# An antibody Fv against Nocardiopsis YloU, substitution by substitution

The starting design was an antibody Fv set against a largely helical face of YloU, a putative alkaline shock family protein from Nocardiopsis. All structures were modelled and all binding effects predicted by evaluating those models; nothing was measured.

Target (possibly one domain of the protein): MIEKAAARAVGEVPGARAARSRAARARVSGEVVLLRLRVEVDYPRPTRQVAQAVREHVKNRLEWITGKQVHHIDIEIAELVR

Starting design: VH: DVQLQESGPSLVKPSQTLSLTCSVTGDSVTSKDWSWIRKFPGNRLEYMGYVTSSGLTGYNPSLKSRISITRDTSKNQYYLDLNSVTTEDTATYYCANYYNDYWGQGTLVTVSA VL: DIVLTQSPATLSVTPGNSVSLSCRASQSVDIELHWYQQKSHESPRLLIKAASLRLSGIPSRFSGSGSGTDFTLSINSVETEDFGMYFCQQSYSRPITFGGGTKLEIK

Numbering is sequential along each chain. Binder residues carry VH or VL; the rest are the target's.

VH CDR-H2 lay by the target's Glu12, Pro14, Ala53 and Glu56, while CDR-H3 reached Glu12, His57, Arg61 and Trp64. VL met Arg8, Arg61, Trp64 and Ile65. Each candidate was made from the current lead, initially this design, and compared with it.

## The arginine pair and the Pro14 loop

The first candidate combined VH Tyr98Leu and VL Glu32Asp. The tyrosine had hydrogen-bonded to Glu12 and rested against His57, and the glutamate had formed salt bridges with Arg8 and Arg61. Predicted affinity decreased, and the pair was dropped. No reliable binding pose emerged. Leucine lacks the hydroxyl and aspartate has less reach, so either could have been responsible.

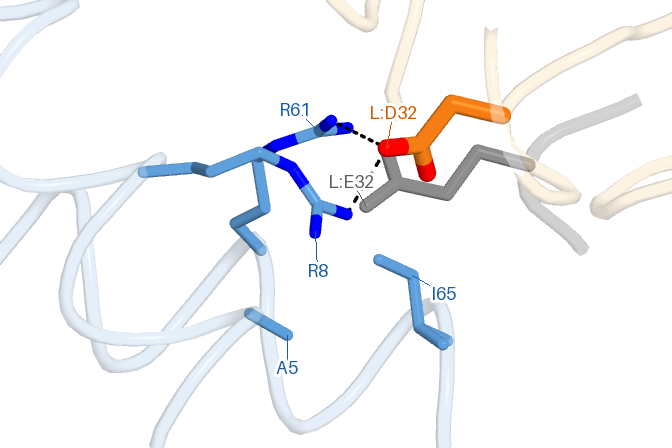
VL Glu32Asp by the target's Ala5, Arg8, Arg61 and Ile65, with the old side chain gray, the new one orange and target residues blue. Only one of the repeated predictions is pictured each time, with dashes for its possible hydrogen bonds; the description keeps to bonds found in a majority of the models.

VH Thr57Ser trimmed a CDR-H2 residue that only grazed Pro14. This was predicted to improve binding and became the current lead. Serine was just as peripheral, but neighboring VH Leu56 gained packing against Gln49 and Val50, so losing the methyl branch may have let the loop settle differently.

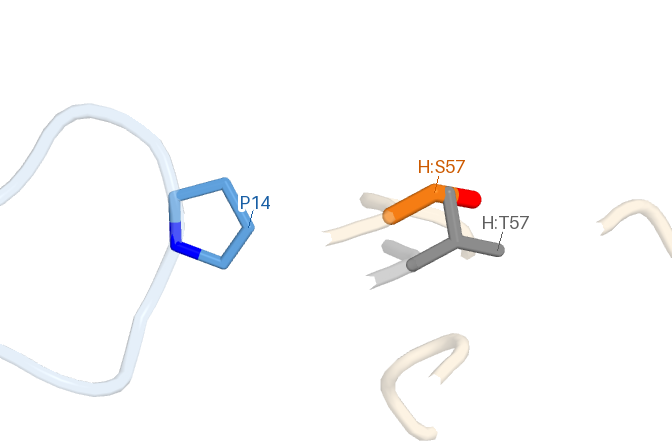
VH Thr57Ser beside the target's Pro14.

VH Tyr50Arg replaced a side chain that hydrogen-bonded to the Glu12 backbone and leaned on Pro14. Predicted affinity fell, so tyrosine stayed. Arginine kept the hydrogen bond, and VL Arg94 gained one to the Gly11 backbone, but the Pro14 packing disappeared. A flexible, charged side chain perhaps fitted this spot less well than tyrosine's ring.

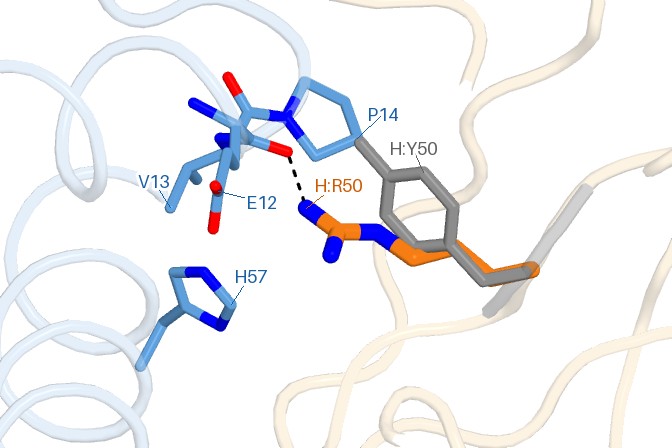
VH Tyr50Arg with the target's Glu12, Val13, Pro14 and His57.

Next came VH Ser31Pro with VL Ala50Asp. The serine had brushed Asn60, and the alanine had no consistent target contact in the current lead. The pair was predicted to impair binding severely and was discarded. The model found no dependable pose. Proline might have distorted CDR-H1, or aspartate might have put a charge too near the hydrophobic Ile65.

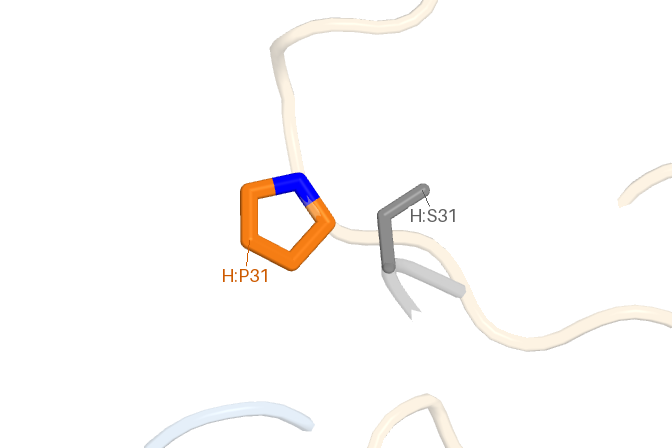
VH Ser31Pro, with no target residue close enough to be drawn.

VH Thr52Leu was paired with VL Ile96Thr. The VH threonine had only skimmed Pro14 and Ala53, and the VL isoleucine had no lasting contact. Predicted affinity increased, and both were carried forward. VH Leu52 now packed against Val13 and VL Arg94 bonded to the Gly11 backbone, while VL Thr96 stayed off the target. VH Tyr50 lost its Pro14 packing, and VH Ser54 and VH Leu56 let go of Gln49. Leucine's longer hydrophobic reach is a plausible explanation, though it was not tested alone.

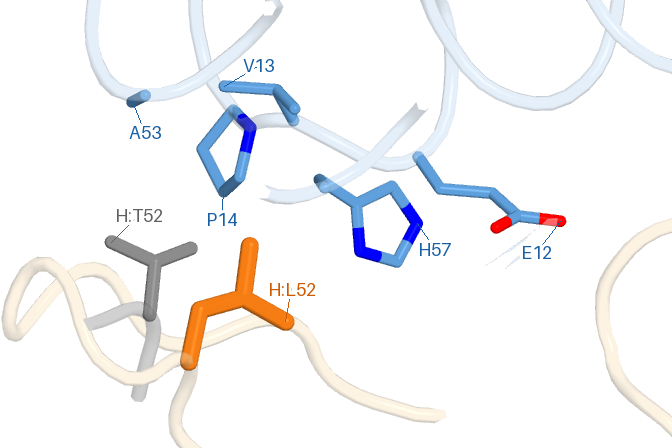
VH Thr52Leu among the target's Glu12, Val13, Pro14, Ala53 and His57.

## Around Trp64 and back along CDR-H2

VL Lys49Phe changed a framework residue that lay against Trp64 and hydrogen-bonded to its backbone. Predicted affinity dropped sharply, and lysine was retained. The variant could not be placed with confidence. Lysine offers both a carbon chain for packing and an amine for a backbone carbonyl, whereas phenylalanine probably could supply only the packing.

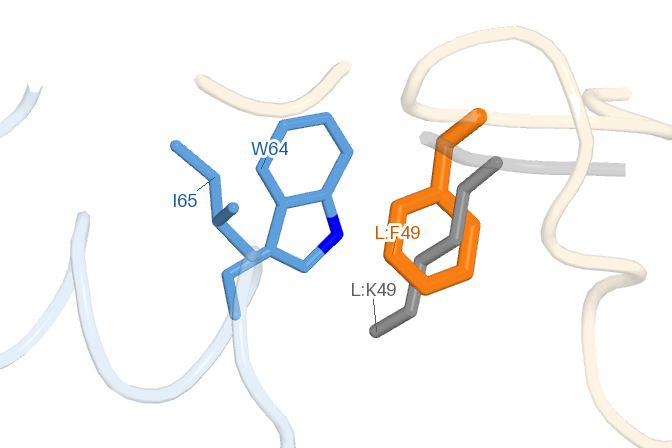
VL Lys49Phe near the target's Trp64 and Ile65.

VH Asp101Glu lengthened a CDR-H3 residue that both hydrogen-bonded to Trp64 and packed against it. The substitution was predicted to improve binding and joined the current lead. Glutamate made the same kinds of contact, while VH Tyr99 lost its packing on Asn60. The extra methylene may have given the carboxylate a more comfortable approach to the tryptophan.

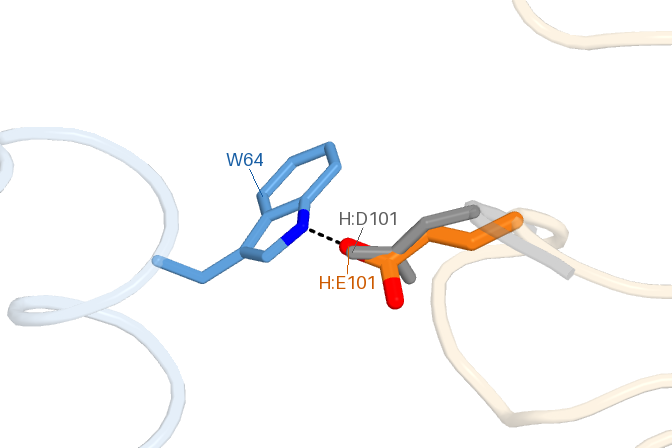
VH Asp101Glu against the target's Trp64.

VH Gly58Ala added a methyl group at a position in marginal contact with Pro14. Predicted affinity was essentially unchanged, and glycine remained. Alanine touched Pro14 just as lightly, suggesting spare room but little to gain from a methyl.

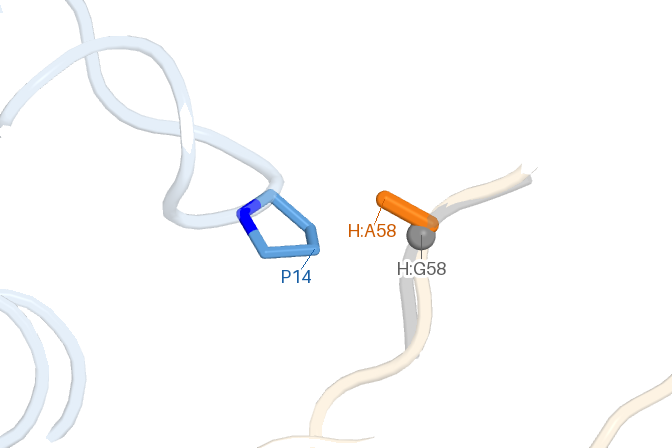
VH Gly58Ala next to the target's Pro14.

VH Glu101Tyr exchanged the new glutamate, with its hydrogen bond and packing to Trp64, for an aromatic residue. Predicted affinity decreased, so the current lead kept glutamate. Tyrosine preserved both interactions, which leaves the decline unexplained by the contacts.

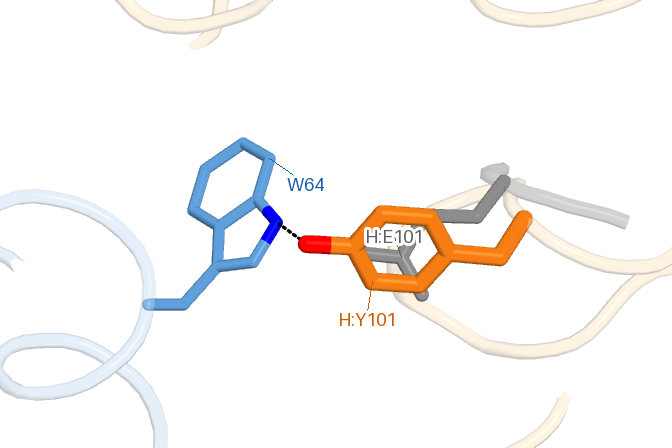
VH Glu101Tyr beside the target's Trp64.

Another candidate joined VH Ser53Gly to VL Lys49Phe. The serine by then only grazed Glu56, while the lysine still held Trp64 through its backbone bond and packing. A large loss of affinity was predicted, and neither was kept. Again there was no trustworthy pose. VL Lys49Phe had done as much alone, so this said little about the glycine.

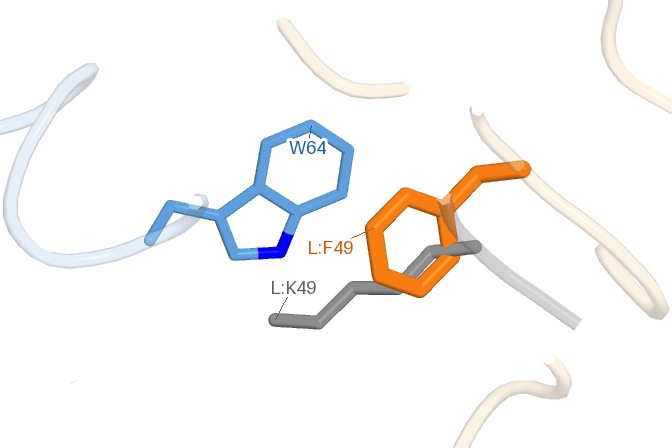
VL Lys49Phe with the target's Trp64.

## Arg61, Glu12 and their partners

VH Tyr99Arg came with VL Ser91Asn. The tyrosine had hydrogen-bonded to the backbones of Asn60 and Arg61 and packed against Arg61 and Trp64. The serine had bonded to Arg61 through both backbone and side chain. Together they were predicted to impair binding greatly and were set aside. VH Arg99 still packed there, but lost the hydrogen bonds and brought a positive charge close to Arg61. VL Asn91 kept only the backbone bond. Repulsion and lost bonds probably both mattered, though the substitutions' shares could not be separated.

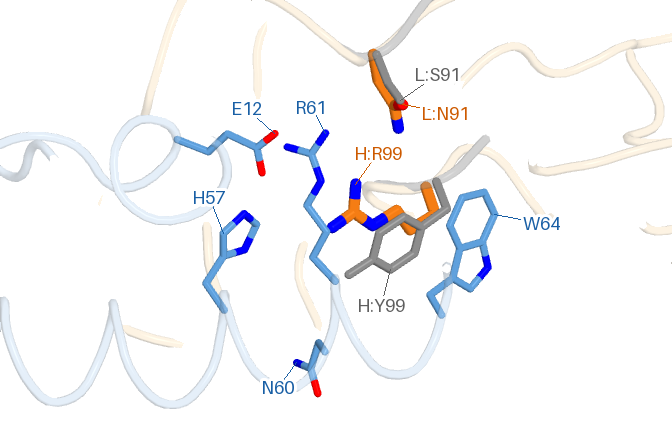
VH Tyr99Arg and VL Ser91Asn with the target's Glu12, His57, Asn60, Arg61 and Trp64.

VH Tyr50Trp and VH Tyr98Ile replaced two tyrosines that hydrogen-bonded to Glu12, the former to its backbone; the latter also rested on His57. Predicted affinity went down, and both tyrosines stayed. Tryptophan scarcely reached Glu12, isoleucine scarcely reached His57, and VL Arg94 lost its Gly11 bond. Giving up both hydroxyl-bearing rings likely loosened the hold around Glu12.

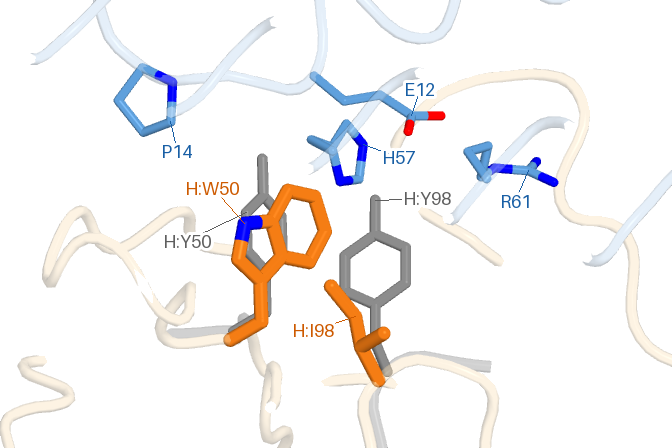
VH Tyr98Ile and VH Tyr50Trp around the target's Glu12, Pro14, His57 and Arg61.

VL Glu32Ser removed the carboxylate bridging Arg8 and Arg61, from a side chain that also packed against Ile65. On its own it was predicted to impair binding severely, and it was rejected. No convincing pose was found. A short, neutral serine presumably could neither span the two arginines nor offset their charge.

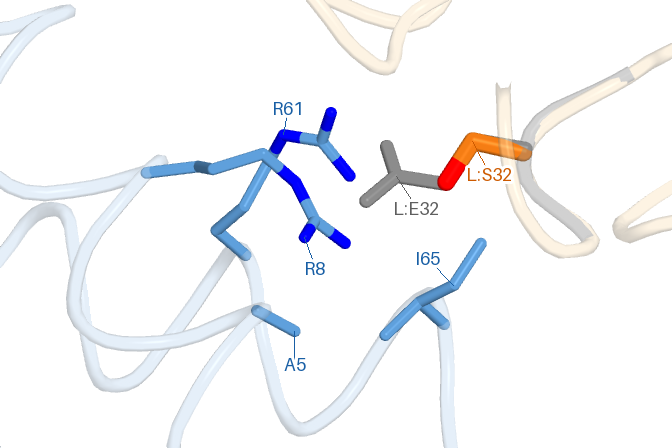
VL Glu32Ser laid onto the earlier design's pose, by the target's Ala5, Arg8, Arg61 and Ile65.

VH Tyr98Phe was tried with the reversion VH Glu101Asp. The tyrosine had bonded to Glu12 and packed on His57, and the glutamate had bonded to and packed on Trp64. Predicted affinity decreased, leaving the current lead in place. Phenylalanine lay against Glu12 and His57 without a hydrogen bond, aspartate kept its bond but lost the Trp64 packing, and VH Tyr99 regained Asn60 packing. Since aspartate was already the less favored residue there, the missing hydroxyl could not be blamed with certainty.

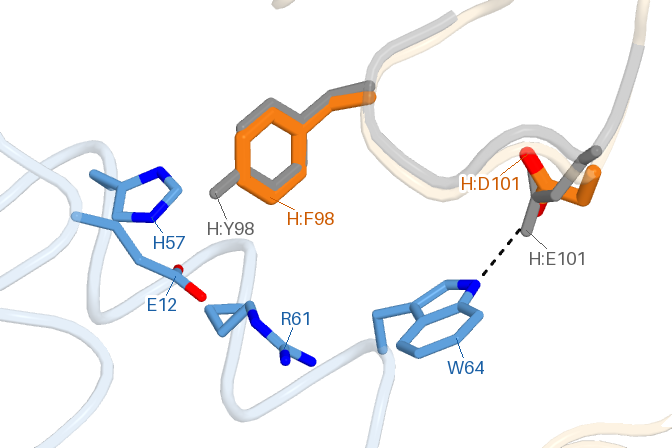
VH Tyr98Phe and VH Glu101Asp with the target's Glu12, His57, Arg61 and Trp64.

## The margins of the CDRs

VH Asn100Ala altered a CDR-H3 residue with no persistent target contact. Predicted affinity rose, and this became the current lead. Alanine made no steady contact either, so any benefit was presumably indirect, perhaps through loop shape.

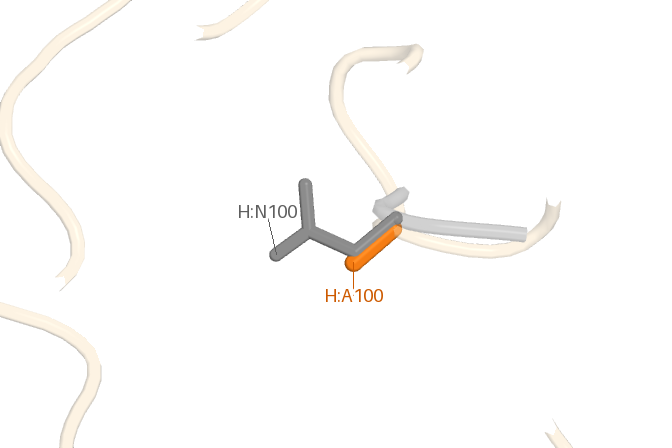
VH Asn100Ala, with no target residue near enough to be drawn.

VH Asp33Ser was combined with VL Ala51Ile. The aspartate now only brushed His57 and Asn60, and the alanine had no regular contact. The pair was predicted to improve binding and was adopted. Neither new residue engaged the target consistently, but VH Tyr99 gained packing and a hydrogen bond with Asn60, and VL Ile31 packed against Ile65. Either substitution may have helped nearby residues settle.

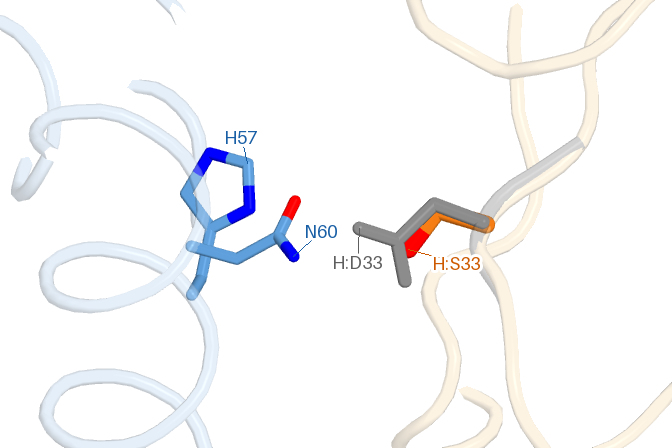
VH Asp33Ser near the target's His57 and Asn60.

## The assembled interface

That candidate was the best overall, with a confidently modelled interface and far higher predicted affinity than the start. It carried VH Asp33Ser, Thr52Leu, Thr57Ser, Asn100Ala and Asp101Glu, plus VL Ala51Ile and Ile96Thr.

Final design: VH: DVQLQESGPSLVKPSQTLSLTCSVTGDSVTSKSWSWIRKFPGNRLEYMGYVLSSGLSGYNPSLKSRISITRDTSKNQYYLDLNSVTTEDTATYYCANYYAEYWGQGTLVTVSA VL: DIVLTQSPATLSVTPGNSVSLSCRASQSVDIELHWYQQKSHESPRLLIKAISLRLSGIPSRFSGSGSGTDFTLSINSVETEDFGMYFCQQSYSRPTTFGGGTKLEIK

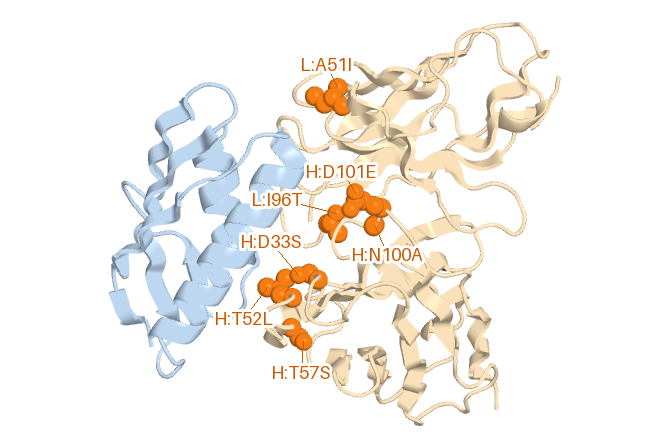
The whole final complex, with the target pale blue, the binder pale orange and side chains that differ from the start as orange spheres.

The predictions favored a binder anchored on the target's Arg8, Arg61, Trp64 and Glu12. The two arginines called for a long acidic side chain, VL Glu32. Trp64 suited partners that both packed and hydrogen-bonded: VL Lys49, and glutamate rather than aspartate or tyrosine at VH 101. With support mostly from paired substitutions, the models also preferred tyrosines at VH 50 and VH 98 for Glu12, VH Tyr99 along Asn60, Arg61 and Trp64, and hydrophobic VH Leu52 against Val13 and His57. At the margins, small residues were favored at VH 57 and VH 100.

The changes to avoid, by these predictions, were removing the acid at VL 32, putting phenylalanine at VL 49, giving up the tyrosines' hydrogen bonds and, probably, bringing positive charge up against Arg61.